# Tuning a nanobody against a Treponema phosphatase

The target was a HAD family phosphatase from Treponema sp. Its binding site was mostly helical, mixing exposed hydrophobic side chains with acidic and basic ones.

Target sequence: MILSSNIKAVVFDMDGVLFDSERISRMVWIQAGAEYHLADVEEAERCVIGRSFADTCQFLKERYGPTFPAVEFRTRCSQLFHEYTDAHGMPLMPLAKETLLYLFNKKIPLALASSTRRLVVDKELAEADFTHFFKVTVCGDEVEHSKPNPDIYIEACKKLGFNPEDCIAVEDSPNGIRSAYNAGMKAVMIPDQVQPDEKLKTLLYKCYSSLAELKELF

Starting nanobody: QVQLVETGGGLVQPGGSLRLSCTASGFKRKFVQIHWVRQAPGKGLEWLSGIVPAKTRLFYADSVKGRFTISRDNAKNTLYLQMNSLQPDDTAVYFCAKWSIRQQYMNHQYWGQGTQVTVSS

Here is the predicted structure of the unmutated complex.
Amino acid sequence: MILSSNIKAVVFDMDGVLFDSERISRMVWIQAGAEYHLADVEEAERCVIGRSFADTCQFLKERYGPTFPAVEFRTRCSQLFHEYTDAHGMPLMPLAKETLLYLFNKKIPLALASSTRRLVVDKELAEADFTHFFKVTVCGDEVEHSKPNPDIYIEACKKLGFNPEDCIAVEDSPNGIRSAYNAGMKAVMIPDQVQPDEKLKTLLYKCYSSLAELKELF
Amino acid sequence: QVQLVETGGGLVQPGGSLRLSCTASGFKRKFVQIHWVRQAPGKGLEWLSGIVPAKTRLFYADSVKGRFTISRDNAKNTLYLQMNSLQPDDTAVYFCAKWSIRQQYMNHQYWGQGTQVTVSS
């Protein structure tokens, strides 16, 4: 049973929603952390999700000391990440393909709104054979202000040709939810690494445990 | 120490063909994922094609699918881009690139110098 008949389009975040990139990041941090004899490296990785290289290095010096070789450690994580993805490709989140196919076959307009650069988005969608599902893609290097600012979601809805209040956004992160909410969209969260706190819950249209549950809205 | 060198660019008439080569050196791993990218005058970078060595899977942007073919000669450590049915809007500088593409991993990008392809009457 459709709970909302006014939903005209879906805008997906990429990482943590379609691609399971954080699982690989955590795996390589555990491996590099063991090489560098670091305590609590999984917690450190969670603290830096979504941060730049420079911000991550600053965090590592704050966590592990100002003489910690943060750049070398972070570079090692990058090396391990690329070795994995070169060998295996980027893993998908559970039910990502099935959910996109379902919505596509129901003729629901789909867009992607990713903080990742255009060059990366185009390559990764092609590798996953996801390019044809999306009528619109908006990438991080194409907007002035990053999440939690609404810029990327406003632009996605504009290019789709719909008012934001008629669209849902599918996100895994608090900053992504705030971005979608600030754009005036129906924010749907599917938590990956971070669960919503009490304040964030007041911004949510829905919170699901799985992408497949999106089918309930259509 | 890591180097990527593109060759094979030039002037070609519409409908013509060119074969680009990218020679890689200095990588510790024998097989790395390398991509073809182009930049048309006044435009941003466009990803065209890549190859995943372990699975021999080939990937193409929709703009070139069916016209361009990527291949690799592992003995020569060389990547090729066969470009057929060239059109004026294929005019660009063509690069081969090895890069880590996640925002948090941007420091591992290696690019060639580029080779110019011009398609005109």
């Amino acid at each position: 049973m459709i709970l909302s008949s006014n939903i005209k389009a879906v805008v997906f975040d990429m990482d943590g929603v379609l691609f399971d990139s954080e699982r690989i990041s955590r795996m390589v941090w555990i491996q590099a952390g063991a090489e560098y004899h670091l305590a609590d490296v999984e917690e450190a990785e969670r603290c830096v999700i979504g941060r730049s290289f420079a911000d991550t290095c600053q965090f590592l010096k704050e966590r592990y000391g100002p003489t910690f070789p943060a750049v070398e450690f972070r570079t090692r994580c990058s090396q391990l990440f690329h070795e994995y993805t070169d060998a295996h490709g980027m893993p998908l989140m559970p039910l990502a393909k099935e959910t996109l196919l379902y919505l596509f076959n129901k003729k629901i307009p789909l867009a992607l709104a990713s903080s990742t650069r255009r060059l990366v988005v185009d390559k990764e969608l092609a590798e996953a054979d996801f390019t044809h599902f999306f009528k619109v893609t908006v990438c991080g290097d194409e907007v002035e202000h990053s999440k939690p600012n609404p810029d990327i979601y406003i632009e996605a809805c504009k290019k789709l040709g719909f008012n934001p209040e008629d669209c849902i956004a599918v996100e895994d992160s608090p900053n992504g939810i705030r971005s979608a909410y600030n754009a005036g969209m129906k924010a749907v969260m599917i938590p990956d690494q971070v669960q919503p706190d009490e304040k964030l819950k007041t911004l949510l249209y829905k919170c699901y445990s799985s992408l497949a549950e999106l089918k309930e809205l259509f | 120490q890591v180097q990527l060198v593109e060759t094979g660019g030039g002037l070609v008439q519409p409908g013509g063909s060119l074969r680009l080569s990218c020679t890689a050196s200095g990588f510790k791993r024998k097989f790395v994922q390398i991509h073809w990218v182009r930049q048309a005058p006044g435009k941003g970078l466009e990803w065209l094609s890549g190859i995943v060595p372990a699975k021999t899977r080939l990937f193409y942007a929709d703009s070139v699918k069916g016209r361009f073919t990527i291949s690799r000669d592992n003995a020569k450590n060389t990547l090729y881009l066969q470009m057929n049915s060239l059109q004026p809007d294929d005019t660009a500088v063509y690069f081969c690139a090895k890069w880590s593409i996640r925002q948090q991993y941007m420091n591992h990008q290696y690019w060639g110098q580029g080779t110019q392809v011009t398609v005109s009457s």

Residues are numbered sequentially along each chain, without an antibody numbering scheme. All structures and binding effects were computed, and none was tested experimentally.

At the start, the nanobody's framework residues Val37, Leu45, Trp47 and Trp111 gathered around the target's Leu119. Of its three binding loops, CDR1 met the target's Asp86 and Lys123, CDR2 met Ala87 and Glu127, and CDR3 used Arg102 to reach the target's Asp15 and Glu124. A script made each design from the best one so far, called the template.

## 1. Position 107

Changing Asn107 to Ile in CDR3 decreased predicted affinity. The asparagine had only grazed the target's Phe53, and the variant could not be placed reliably. So faint a contact did not explain the loss.

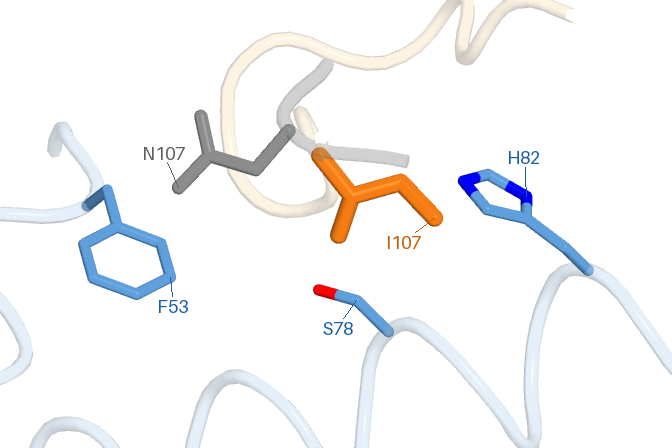
Asn107 to Ile near target Phe53, Ser78 and His82, with the old side chain gray, the new one orange and target residues blue. These views use one predicted model apiece and draw its polar contacts as dashes; a bond that most other predictions lack is treated as absent in the text.

## 2. Positions 102 and 108

With Arg102 to Thr and His108 to Phe in CDR3, predicted affinity was lower, and the binding geometry was uncertain. Arg102 had formed salt bridges with the target's Asp15 and Glu124 and leaned on Phe81, while His108 had no stable partner. Short, neutral threonine could not replace those bridges, a plausible cause, though neither substitution was tested alone.

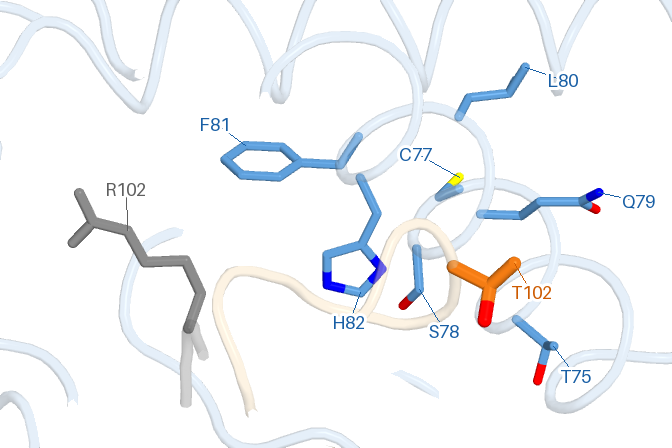
Arg102 to Thr, overlaid on the template's pose, near target Ser78, Phe81 and His82.

## 3. Positions 54 and 107

Ala54 to Asp in CDR2 and Asn107 to Glu in CDR3 increased predicted affinity greatly. Neither acid did much directly: Asp54 gave up alanine's contact with the target's Ala87, and Glu107 merely brushed Thr75. Elsewhere, the binder's Arg29 settled against the target's Gln79, and the binder's Ile101 backbone hydrogen-bonded to His82. The pair may have helped by shifting how the loops sat. This design became the template.

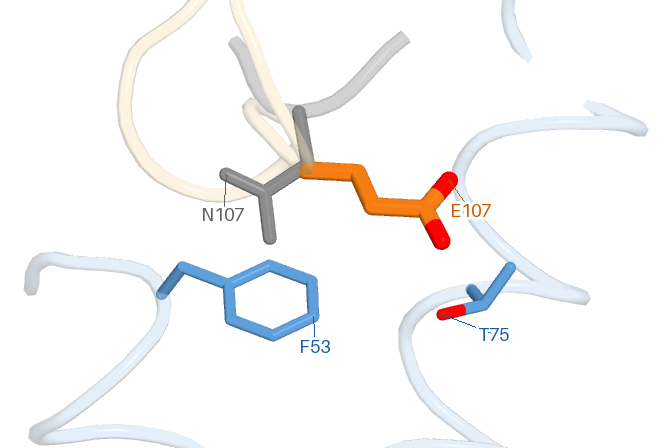
Asn107 to Glu beside target Phe53 and Thr75.

## 4. Positions 102 and 106

Arg102 to Asp and Met106 to Asn, both in CDR3, gave far lower predicted affinity and no dependable pose. Met106 had only skimmed the target's Phe53. Aspartate, however, reversed the charge that had paired with the target's Asp15 and Glu124, probably turning attraction into repulsion.

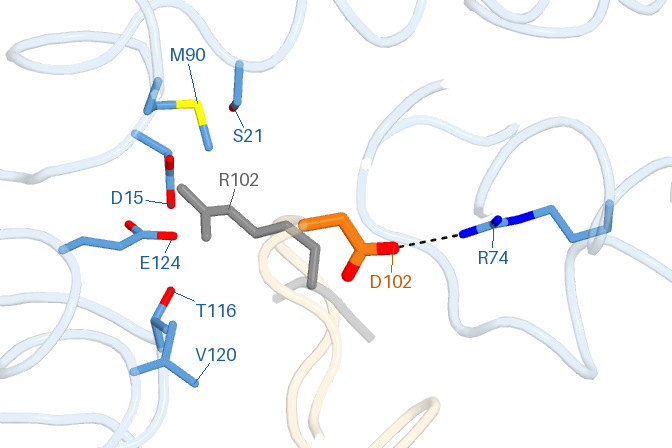
Arg102 to Asp among target Asp15, Ser21, Met90 and Glu124.

## 5. Positions 33 and 106

After Gln33 to Asp in CDR1 and Met106 to Gln in CDR3, predicted affinity decreased sharply, and the nanobody's placement became unclear. Gln33 had rested on the target's Asp86, so an acid there may have been repelled. Met106 had made little contact, but its replacement could also have contributed.

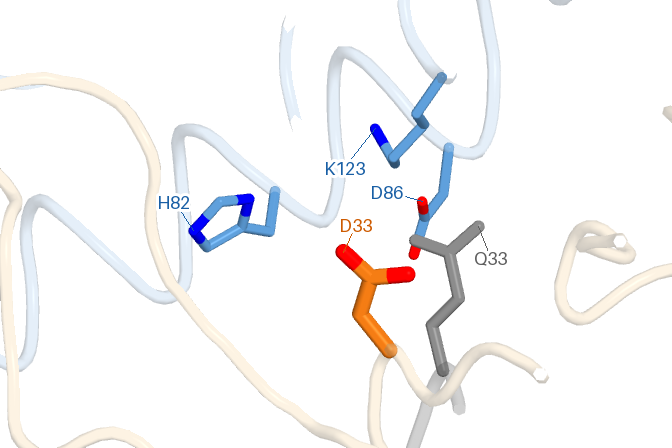
Gln33 to Asp with target His82, Asp86 and Lys123.

## 6. Positions 102 and 103

Pairing Arg102 to Asp with Gln103 to Tyr in CDR3 left predicted affinity much lower. No convincing complex emerged. Gln103 had lain at the edge of the target's Phe53, so the likelier problem, as in design 4, was losing arginine's salt bridges.

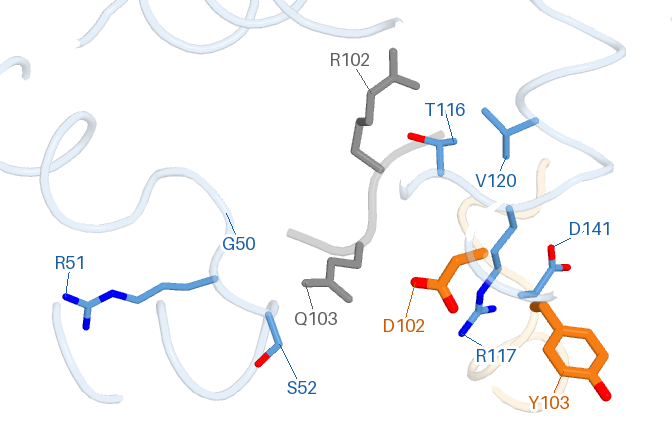
Arg102 to Asp and Gln103 to Tyr, overlaid on the template's pose, near target Arg51, Arg117 and Asp141.

## 7. Position 105

Tyr105 to Asp in CDR3 left predicted affinity about the same. The tyrosine had hydrogen-bonded to the target's Ser25 and nestled among Arg74, Cys77, Ser78 and Phe81, whereas aspartate only grazed Phe53 and Arg117. The binder's Ile101 traded packing with the target's Phe81 and His82 for Phe53, and the binder's Arg57 gained hydrogen bonds to the target backbone at Thr85 and Asp86. These gains may have offset the losses. Design 3 remained the template.

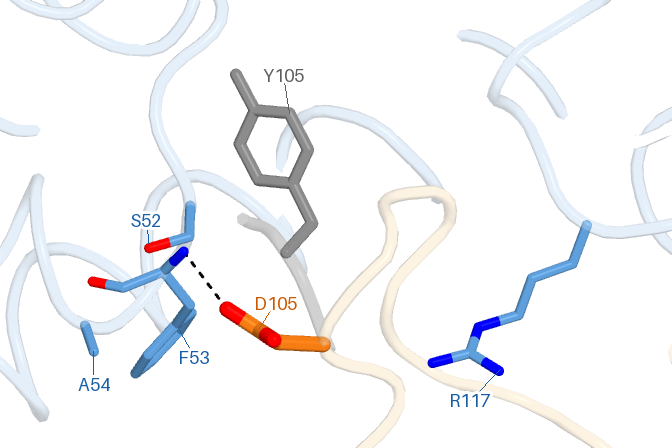
Tyr105 to Asp, with the old binder overlaid on the new pose, near target Phe53 and Arg117.

## 8. Positions 29 and 101

Arg29 to Phe in CDR1 and Ile101 to Pro in CDR3 made little difference to predicted affinity. Phe29 lost arginine's contact with the target's Gln79. Ile101 had packed against the target's Phe81, His82 and Thr85, but proline made only glancing contacts. The binder's Trp99 gained packing with the target's Lys123, perhaps compensating. The pair was not kept.

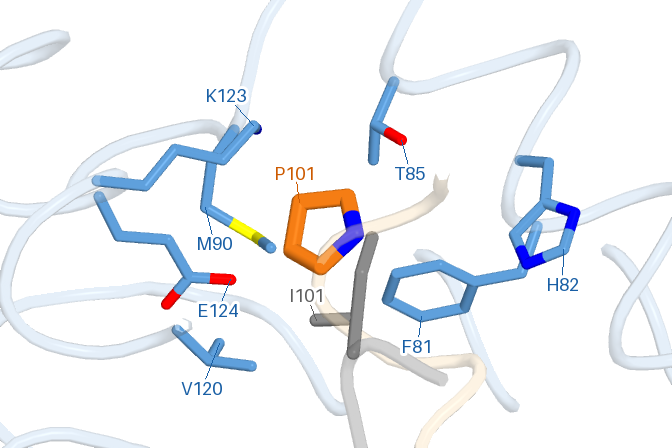
Ile101 to Pro among target Phe81, His82, Thr85 and Lys123.

## 9. Positions 104 and 105

With Gln104 to Asp and Tyr105 to Glu in CDR3, predicted affinity held roughly steady. Position 104 exchanged a backbone hydrogen bond to the target's Arg74 for a faint contact with Arg117, and Glu105 left tyrosine's site for the target's Phe53. The binder's Arg57 again bonded to the target's Asp86 backbone, suggesting an alternative, comparable arrangement. The template stayed.

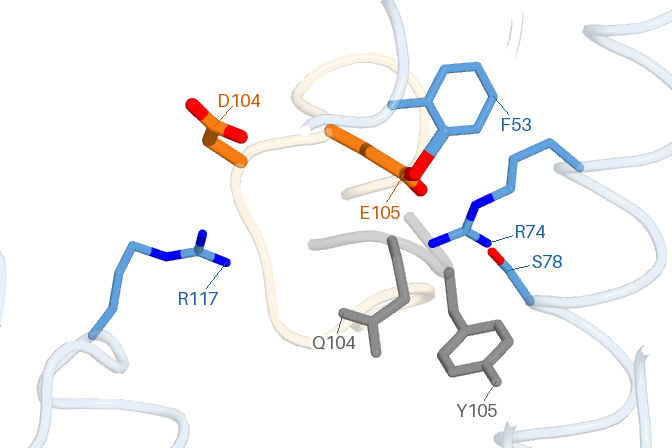
Tyr105 to Glu and Gln104 to Asp, with the old binder overlaid on the new pose, near target Phe53, Arg74 and Arg117.

## 10. Positions 33 and 105

Gln33 to Tyr and Tyr105 to Gln decreased predicted affinity steeply. Tyr33 left the target's Asp86 to lie against Lys123 and hydrogen-bond to Glu127. Gln105 moved to the target's Phe53, and the binder's Ile101 lost its packing with Phe81 and His82. Since similar CDR3 movement had been tolerated in design 7, position 33 was a reasonable but unproven suspect.

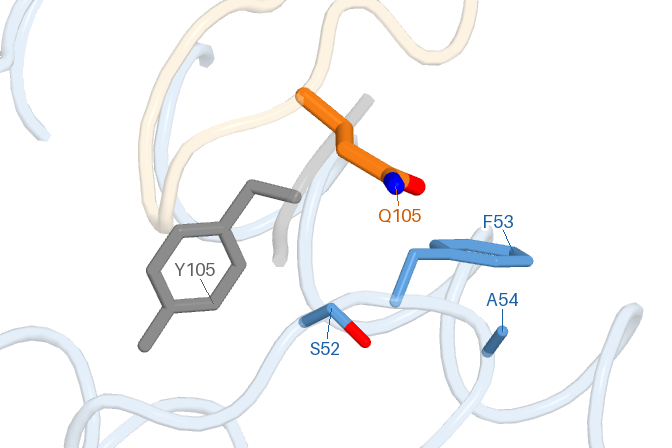
Tyr105 to Gln, with the old binder overlaid on the new pose, near target Ser52, Phe53 and Ala54.

## 11. Positions 57 and 107

For Arg57 to Tyr in CDR2 plus Glu107 to Asp in CDR3, predicted affinity was far lower, with no trustworthy pose. Arg57 had hovered by the target's Asp86 to Gly89, and Glu107 by its Thr75. Losing a positive charge near that aspartate may have mattered, but such light contacts did not account for the size of the drop.

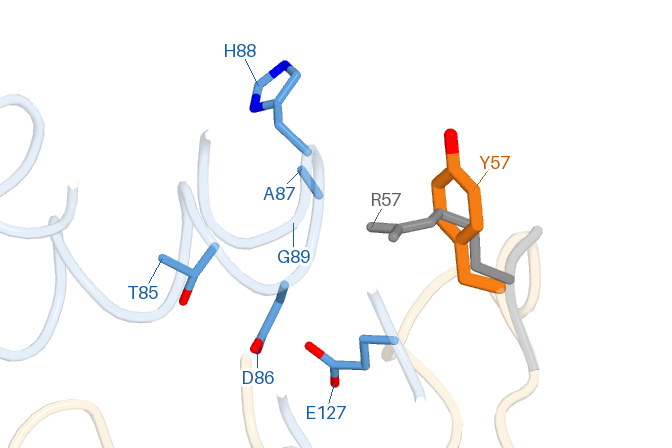
Arg57 to Tyr, overlaid on the template's pose, near target Asp86, His88 and Glu127.

## 12. Positions 57 and 105

Arg57 to Ile combined with Tyr105 to Lys brought a large decrease in predicted affinity. The pose was unresolved. The design removed both the arginine near the target's Asp86 and the ring against its Phe81. Unlike the acids tolerated at 105, lysine might also have been repelled by the target's Arg74 or Arg117.

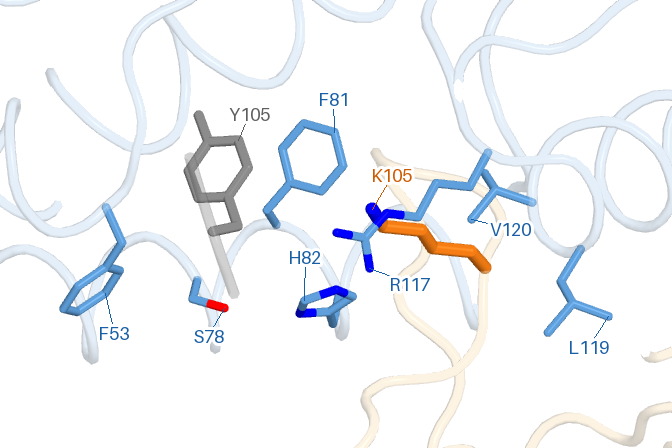
Tyr105 to Lys, overlaid on the template's pose, near target Phe53, Phe81 and Arg117.

## 13. Position 104

On its own, Gln104 to Trp lowered predicted affinity. The backbone hydrogen bond to the target's Arg74 disappeared, and the large indole scarcely reached Phe53. The binder's Tyr105 also lost packing with the target's Cys77 and Phe81, as did the binder's Gln33 with Asp86. The extra bulk apparently unsettled the wider interface.

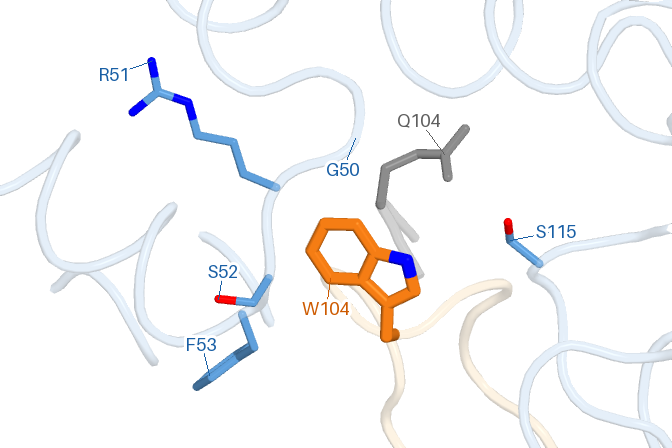
Gln104 to Trp, with the old binder overlaid on the new pose, near target Arg51, Ser52 and Phe53.

## 14. Position 101

When Ile101 to Pro was made alone, predicted affinity was much higher. Proline gave up the backbone hydrogen bond to the target's His82, but kept the packing with Phe81, His82 and Thr85 and added Met90. Its ring restricts the backbone and may have steadied CDR3.

In CDR1, Arg29 gained packing with the target's His82 and a salt bridge to Asp86, whose backbone also accepted a hydrogen bond from the binder's Gln33. Design 8 differed only in carrying Phe29, so the comparison isolated arginine's value alongside the proline. This design became the template.

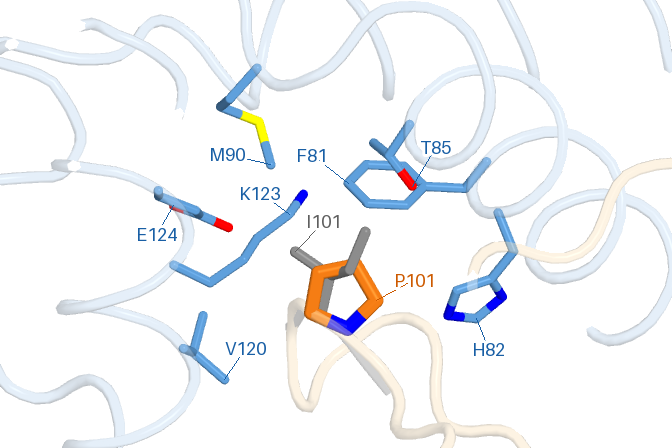
Ile101 to Pro with target Phe81, His82, Thr85 and Met90.

## 15. Positions 102 and 109

Arg102 to Lys and Gln109 to Arg in CDR3 decreased predicted affinity greatly and left the pose in doubt. Lysine kept the charge but lacked the broad guanidinium group that had spanned the target's Asp15 and Glu124. Gln109 had sat near the target's Arg117, where another arginine could be repelled. Either substitution might have been responsible.

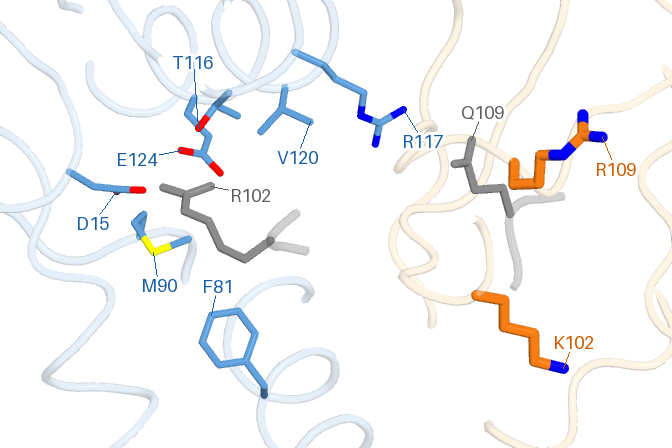
Arg102 to Lys and Gln109 to Arg, overlaid on the template's pose, near target Asp15, Arg117 and Glu124.

## 16. Position 59

Following Phe59 to Ile in CDR2, predicted affinity was far lower. Isoleucine preserved the contact with the target's Glu127 and even added Ala126. Farther away, though, the binder's Arg29 lost its salt bridge to the target's Asp86 and its packing with His82 and Glu83. The flat aromatic ring may have helped set the angle of the whole nanobody.

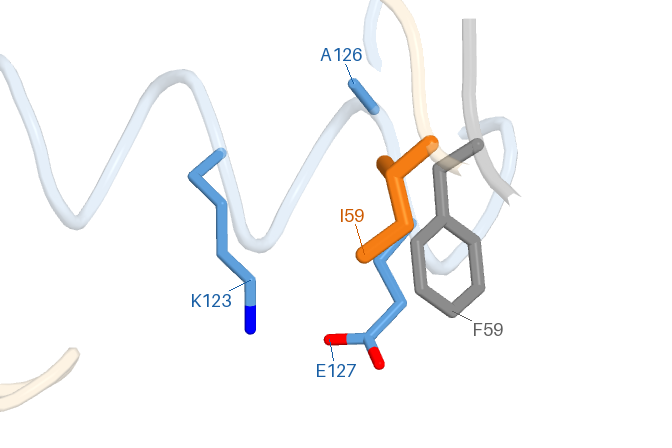
Phe59 to Ile beside target Lys123, Ala126 and Glu127.

## 17. Positions 31 and 52

Phe31 to Tyr in CDR1 and Val52 to Arg in CDR2 increased predicted affinity. Either ring at 31 only brushed the target's Asp86. Where valine had made little contact, the longer Arg52 formed a salt bridge with the target's Glu127, lay against His88 and hydrogen-bonded to its backbone.

The binder's Gln33 gained a hydrogen bond to Glu127, while it and Arg57 lost bonds to the target backbone. The contacts pointed toward Arg52, though its effect was not isolated. Both substitutions entered the template.

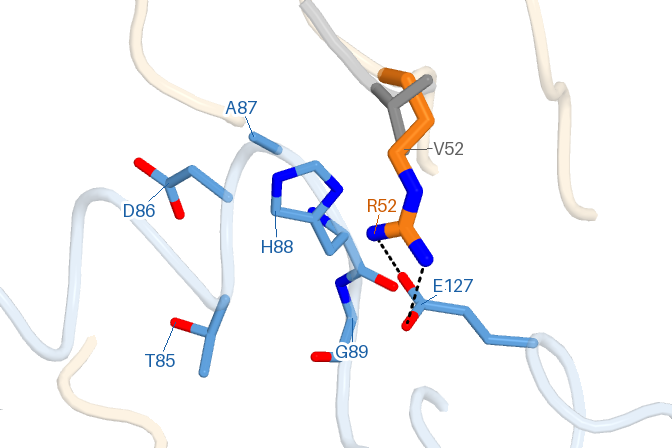
Val52 to Arg among target Asp86, Ala87, His88 and Glu127.

## 18. Positions 33 and 106

With Gln33 to Lys and Met106 to Arg, predicted affinity decreased sharply. Lys33 formed a salt bridge with the target's Glu127, but the binder's Arg52 lost its own, suggesting competition for the same acid. Arg106 only skimmed the target's Ser78 and His82, and the binder's Pro101 lost packing with Thr85.

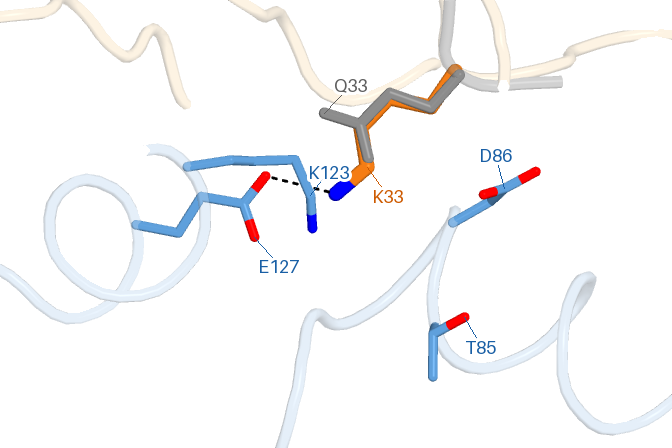
Gln33 to Lys near target Asp86, Lys123 and Glu127.

## What this target wants from a binder

Design 17 was the best overall, with far higher predicted affinity than the start and a confidently modeled interface. It carried Phe31 to Tyr, Val52 to Arg, Ala54 to Asp, Ile101 to Pro and Asn107 to Glu.

Final nanobody: QVQLVETGGGLVQPGGSLRLSCTASGFKRKYVQIHWVRQAPGKGLEWLSGIRPDKTRLFYADSVKGRFTISRDNAKNTLYLQMNSLQPDDTAVYFCAKWSPRQQYMEHQYWGQGTQVTVSS

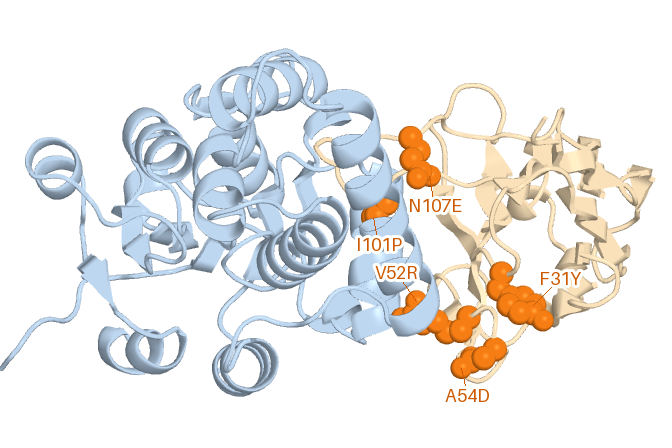
The final complex, with the target pale blue, the binder pale orange and side chains that differ from the start as orange spheres.

The predictions favored binder arginines facing the target's acids: Arg102 at Asp15 and Glu124, Arg29 at Asp86, and Arg52 at Glu127. They also favored compact Pro101 against the target's Phe81 and His82, aromatic Phe59 against its Glu127, and neutral, polar Gln33 between its Asp86 and Glu127. Hydrophobic framework residues, never varied, surrounded the target's Leu119.

The binder's Asp54 and Glu107 helped as a pair, with Glu107 eventually hydrogen-bonding to the target's His82. The binder's Tyr105 made extensive contacts, yet acids had replaced it at little predicted cost on an earlier template.

The predictions argued against Ile at binder positions 59 and 107, Trp at 104, and Phe at 29 alongside Pro101. Every design that replaced Arg102, Gln33 or Arg57 also had lower predicted affinity, although each carried a second substitution, so those residues looked best left in place.